Side-chain preferences of a minibinder against bacteriohemerythrin

An alanine on one helix of bacteriohemerythrin from Treponemataceae offered little more than a methyl group, yet three large hydrophobic side chains of a 64-residue minibinder gathered around it. The structures described here were predicted, and every effect on binding was judged by computation from the modelled interface, with nothing measured.

Target sequence: MINVFKWDESLSTGFDEVDNQHKKLIRVIEDVHQAMEAADRDEADAGLKLAKDLKRLTDYTLYHFTEEEDLMRRNGFPGLESHKKEHEAFVAKITAQIKGLAASDAEASFQLYRFLGSWLLAHIARSDQEWAAFISQKA

Starting binder: DDDDERAREFARKFREALEKVLSDEPTDDDIREFIRLARRAARSRSEFREMFYAFLVAFVDKRL

Predicted structure:
């Protein structure tokens, strides 16, 4: 298994609920990858599984982004608007990436997996650390 | 004639399946039925994939 997207304690924000949401996002991204591989192998019900896993990913992503933005707002994080724009850009790219799968070569499904995982970990390691540091310093 | 009636019946079933999968709470069977009918409607694997991924975009986009 080429597993490149694992939770590591260096990704912790210091906020347990947010860290748990990040862990769940990582797991859902892996589930989507596995569903795409099953679809590539023409496994039974692979299309159903992929539809459900993608829906779970998008629903949980929106829920998680709302929770993060509310936390930033409640604490007066001055970078909230810039952070929301990163979230909005990611959501727009998910839709564009799914449409690209229709053009349909074998590497498109792997490219989606790498995009989702790479974006998430980079976002957690950089942008999420900014609000986490700000909120922690206010105490 | 019989061919025309079969075509109209298929189009009706496909339209109904599409409405169900894009409703608020589609069941697993609703999704399976849509995929089955899309596979039958498609003239090629490429056309099926286009229909399937267009459905996926609409299916997830209800919340995005």

The binder's second and third helices formed the interface. Every edit below was made in the binder, and each candidate was built from the best design so far.

(1) F14→L changed a first-helix residue with no stable target contact, and E50→R a third-helix residue that grazed the target's A102. The candidate outperformed the starting design in silico, and both edits were kept. Neither position changed its contacts, but the binder's R39 and R49 gained salt bridges to the target's D42 and D40, respectively. Added positive charge may have suited this acidic patch, although the edits were not tested separately.

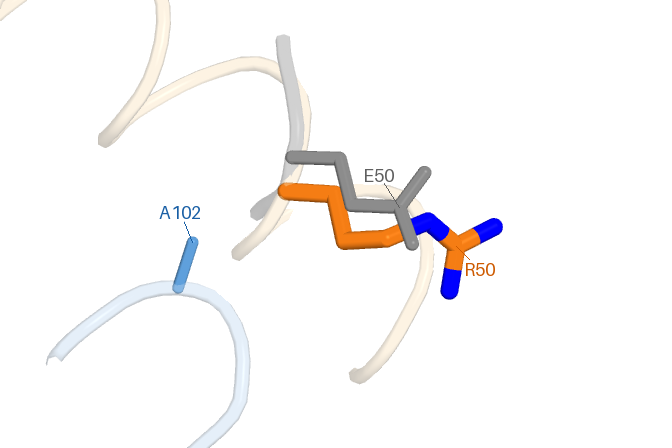
E50→R is shown beside the target's A102, with the old side chain gray, the new one orange and the target residue blue. The close-ups each come from a single predicted structure, whose polar contacts are dashed; only those that persist from model to model count as bonds in the text.

(2) E5→P and A7→S lay away from the target in the first helix, while F59→Q replaced a third-helix ring resting on the target's A51 and K55. This combination underperformed by a wide margin in silico. Glutamine held no lasting contact, and the binder's L64 left the target's T58. Lost hydrophobic packing was a plausible cause, though proline could also have disturbed its helix.

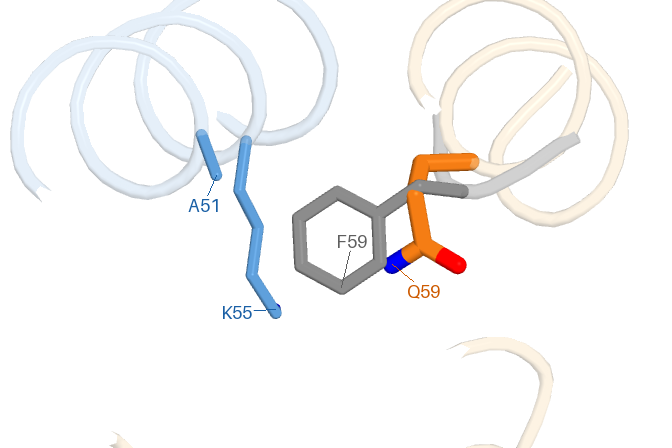
F59→Q is shown with the target's A51 and K55.

(3) D28→Y replaced a second-helix aspartate that touched the target's L48 and paired with its K52. Alongside it, R45→E altered a third-helix hydrogen-bond donor to the target's D40 backbone, and F59→Y the ring over its A51 and K55. In silico, the candidate greatly underperformed the best design so far. No reliable pose emerged, so contacts could not explain the result.

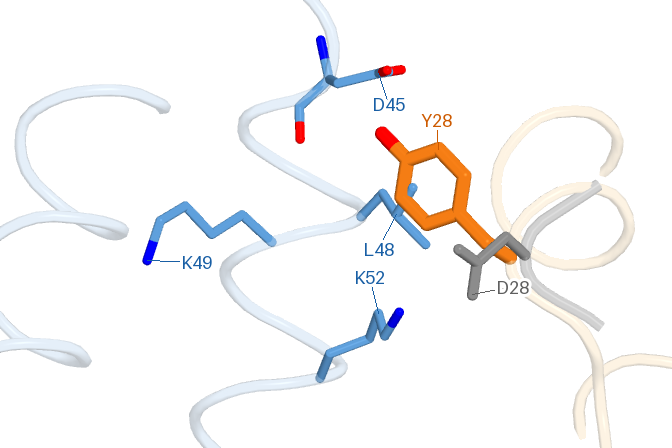
D28→Y is overlaid on the earlier pose near the target's D45, L48, K49 and K52.

(4) D1→S changed the free amino terminus. In the third helix, V57→A shortened a residue against the target's I98 and K99, and D61→E lengthened one that scarcely reached its T95. The candidate outperformed the best design so far in silico, and all three edits were carried forward. Alanine kept both contacts, while glutamate packed against T95 and formed a salt bridge with K99. The binder's Y53 also reached the target's M36, and V60 its I98. A longer acid and a smaller neighbor may together have allowed a closer fit.

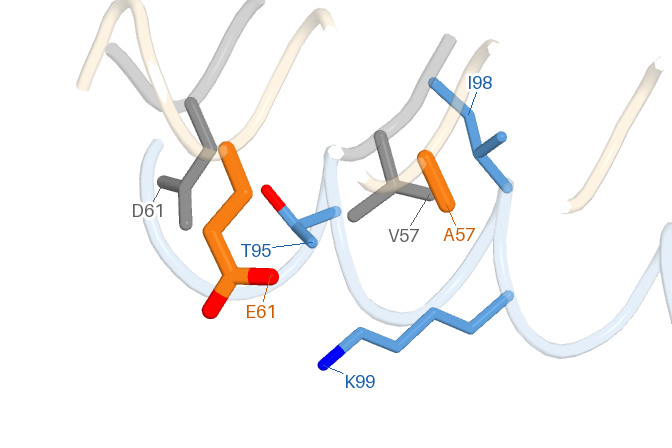
V57→A and D61→E are shown with the target's T95, I98 and K99.

(5) E19→D in the first helix and F48→Y in the third altered residues without persistent target contacts. The candidate roughly matched the best design so far in silico and was not adopted. Both positions stayed off the interface, which probably explained the tolerance.

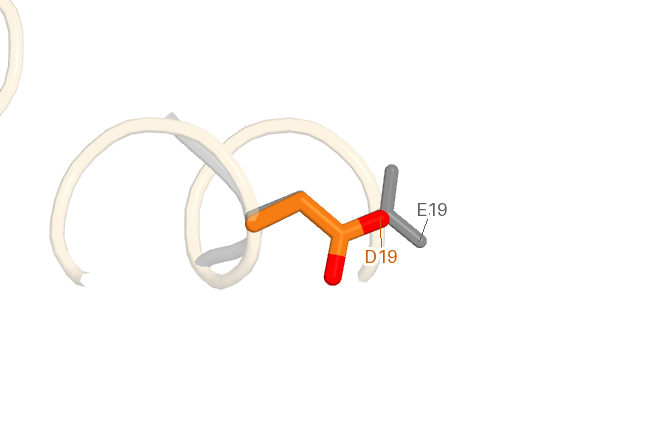
E19→D is shown with no target residue close enough to draw.

(6) D28→V removed the charge paired with the target's K52, and F52→H replaced a third-helix ring lying over its G47 and L50. The pair underperformed severely in silico, and the binder could not be placed with confidence. Glycine leaves room for a broad nonpolar ring, so the more polar histidine may have fitted poorly, but the missing charge could equally have mattered.

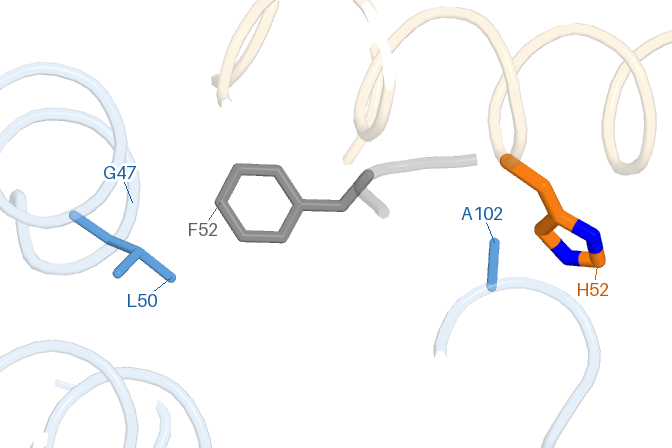
F52→H is overlaid on the earlier pose beside the target's G47, L50 and A102.

(7) D28→S and R45→E changed the partners of the target's K52 and D40, while L56→M changed a third-helix leucine seated on its L50, A51 and L54. Together they underperformed heavily in silico. Serine reduced the salt bridge to a hydrogen bond, glutamate made no stable contact, and methionine lost L50. The binder's F55 also left A51, so several losses probably added up.

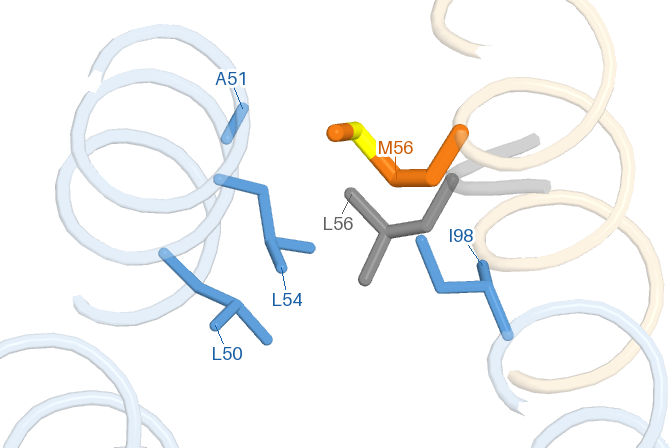
L56→M is shown among the target's L50, A51, L54 and I98.

(8) I31→F enlarged a second-helix contact with the target's L48, and A57→I enlarged the residue facing its I98 and K99. In silico, this candidate underperformed by far. Those contacts nevertheless persisted, and phenylalanine also reached the target's A51. Crowding was possible, but the contacts themselves offered no explanation.

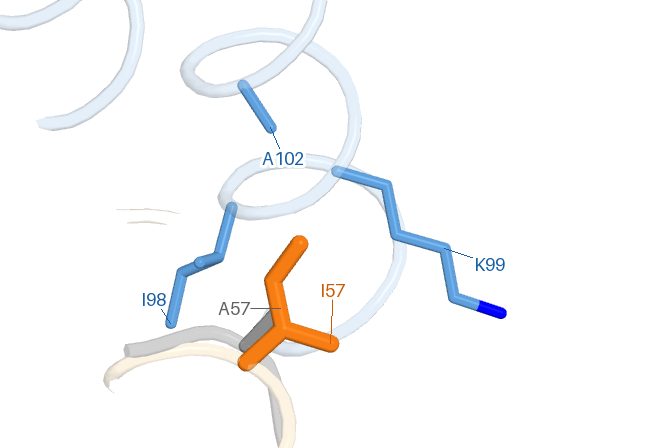
A57→I is shown with the target's I98, K99 and A102.

(9) D28→M, R45→N and A57→M altered residues that met the target at L48 and K52, at the D40 backbone, and at I98 and K99, respectively. The result greatly underperformed the best design so far in silico and had no dependable pose. Lost charge pairing and extra bulk at binder position 57 were both plausible causes.

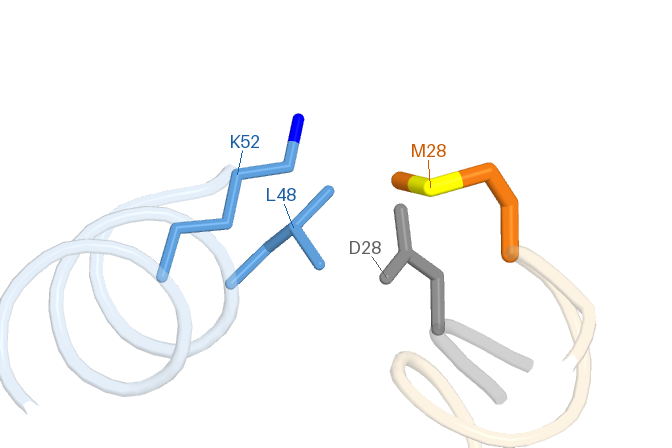
D28→M is shown with the target's L48 and K52.

(10) I35→L reshaped a second-helix residue over the target's G47, and F59→M replaced the ring against its A51 and K55. The candidate underperformed in silico. Leucine still touched G47, while methionine kept both partners and added the target's L54. No loss of contact accounted for this, though a flexible chain may have covered the surface less well than a flat ring.

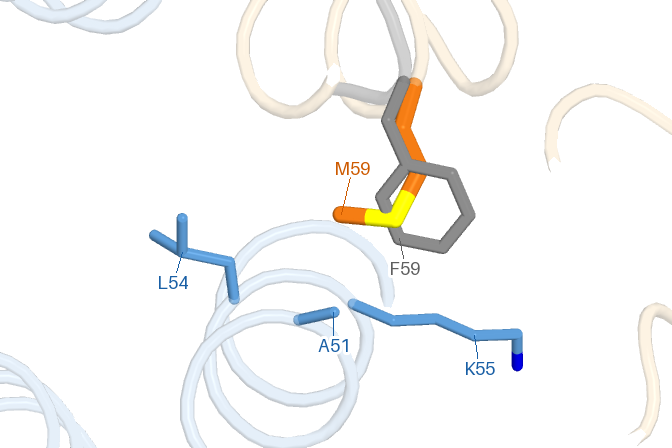
F59→M is shown with the target's A51, L54 and K55.

(11) R45→K changed the donor to the target's D40 backbone, and L56→Y the leucine on its L50, A51 and L54. L64→E changed the last residue, which lay against the target's T58, L62 and V91. These edits underperformed drastically in silico, leaving the pose uncertain. Tyrosine may have been too large for the central seat, and glutamate too polar for a mostly hydrophobic patch.

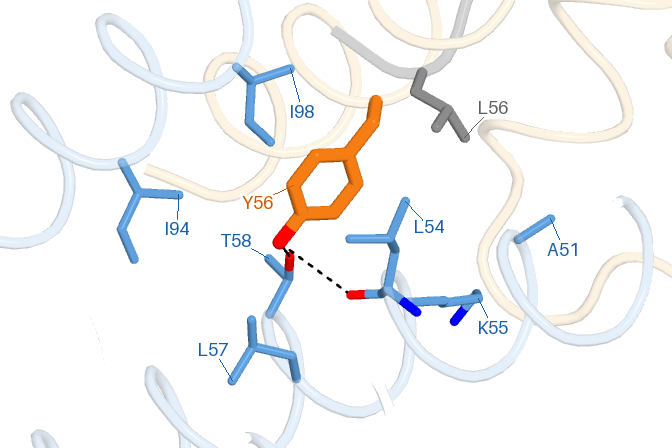
L56→Y is overlaid on the earlier pose among target residues including A51, L54, T58 and I98.

(12) In the third helix, S46→H altered a residue without a regular partner, and R49→Y one that formed a salt bridge with the target's D40. In silico, the pair underperformed the best design so far. Histidine brushed the target's A102, and tyrosine hydrogen-bonded to its D42 and A39 backbone. These bonds apparently did not make up for the charge pair.

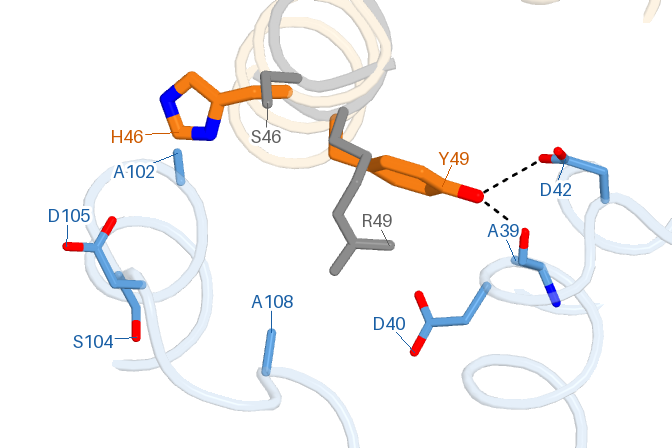
S46→H and R49→Y are shown near target residues including A39, D40, D42 and A102.

(13) R8→E reversed a first-helix charge away from the interface, and F55→G removed a third-helix ring from the target's A51. This candidate underperformed sharply in silico. Glycine made no lasting contact, and the binder's D28 lost the target's L48 and K52, while binder residues V21, L22 and D24 came into contact. Losing the ring, or loosening its helix, probably rearranged the interface.

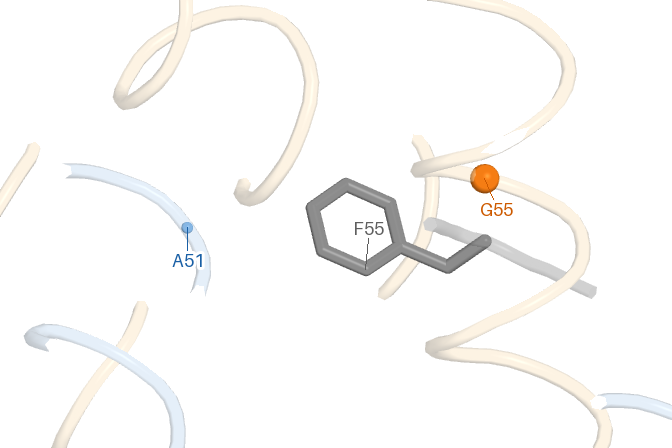
F55→G is shown beside the target's A51.

(14) F59→V shrank the residue on the target's A51 and K55, and E61→A trimmed the one touching its T95 and paired with its K99. The two edits underperformed by a large margin in silico. Valine had no steady partner, and alanine only grazed T95. Both the lost packing and the lost salt bridge may have contributed.

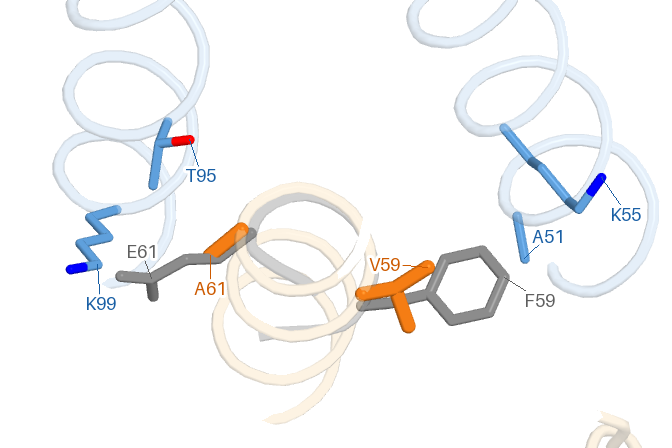
F59→V and E61→A are shown with the target's A51, K55, T95 and K99.

(15) D2→A changed a first-helix residue clear of the target, and F55→G took away a ring contacting the target's A51. In silico, the candidate strongly underperformed. Neither new residue held a contact, and the binder shifted on the target. Two similar outcomes with different companion edits pointed to F55→G as the likely cause.

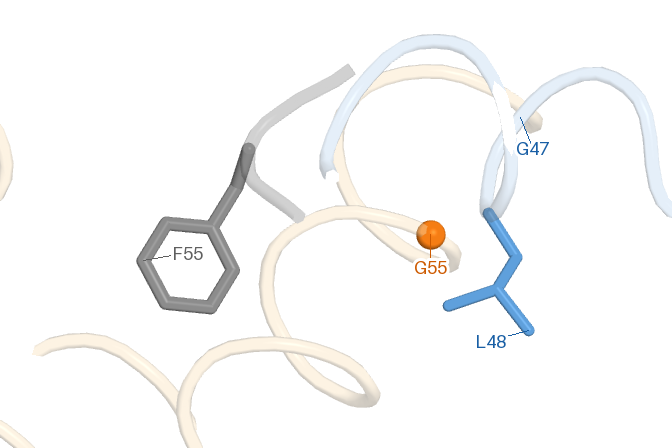
F55→G is shown near the target's G47 and L48, with the old binder laid onto the new pose.

(16) D28→G removed the side chain meeting the target's L48 and K52, and V60→I enlarged a third-helix residue against its L54, T58 and I98. The combination underperformed severely in silico. Glycine lost both partners, isoleucine lost I98, and the binder's R32 and I35 also gave up contacts. This suggested that the second helix had lost its footing.

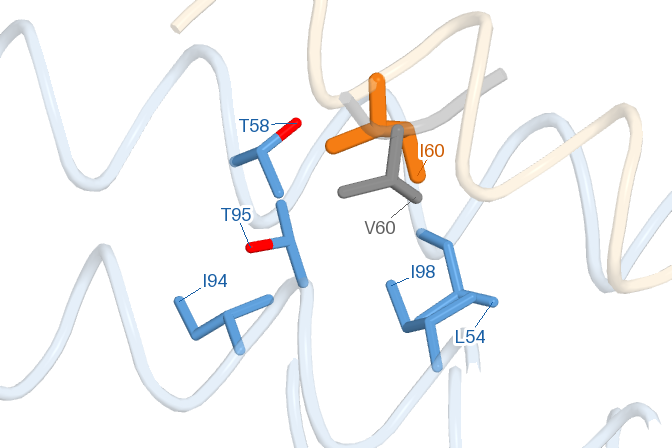
V60→I is shown with the target's L54, T58, I94, T95 and I98.

(17) R49→E reversed the charge paired with the target's D40, and L64→I reshaped the residue on its T58, L62 and V91. The candidate underperformed the best design so far in silico. Glutamate now sat near the like-charged D40, and isoleucine missed L62, so repulsion and shorter reach were both plausible costs.

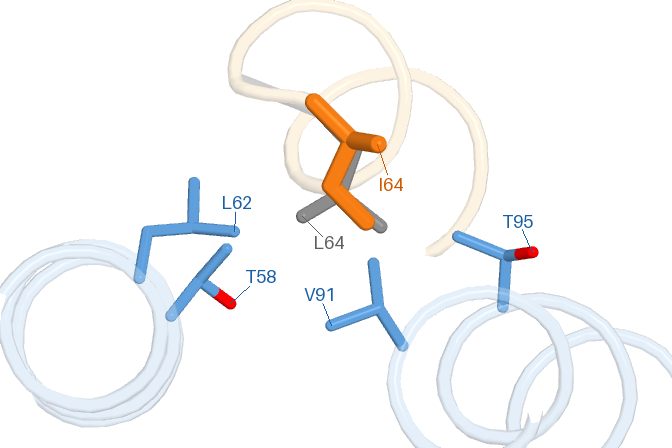
L64→I is shown with the target's T58, L62, V91 and T95.

Candidate 4 was the best design overall. It carried D1→S, F14→L, E50→R, V57→A and D61→E, outperformed the start in silico, and had a confidently predicted interface.

Final binder: SDDDERAREFARKLREALEKVLSDEPTDDDIREFIRLARRAARSRSEFRRMFYAFLAAFVEKRL

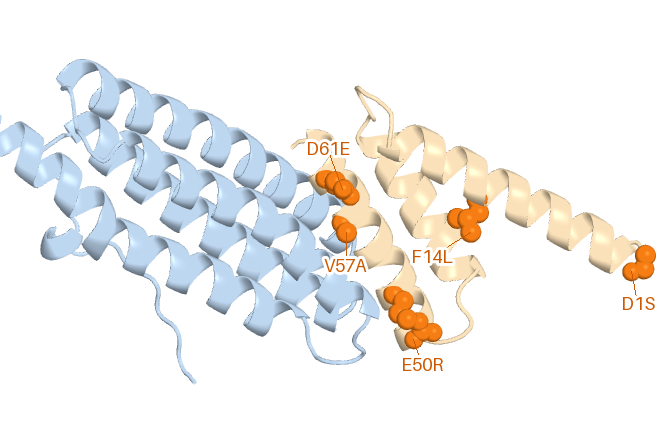
The final complex is shown with the target pale blue, the binder pale orange and the side chains that differ from the start as orange spheres.

The predictions favored a hydrophobic face on the binder's third helix, with phenylalanines at 52, 55 and 59 and leucine at 56 covering the target from G47 through A51 to K55. Beside these, they favored small residues, A57 and V60, toward the target's I98, and leucine at 64 reaching its L62. Around this core they favored complementary charges: the binder's D28 and E61 opposite the target's K52 and K99, and its R45 and R49 near the target's D40. Binder residues R32, Y53 and R63 also made contacts but were never varied. Because edits always came in groups, each preference remained an inference. Taken together, the predictions argued against replacing the central rings, enlarging the closely packed side chains, or removing the flanking charges.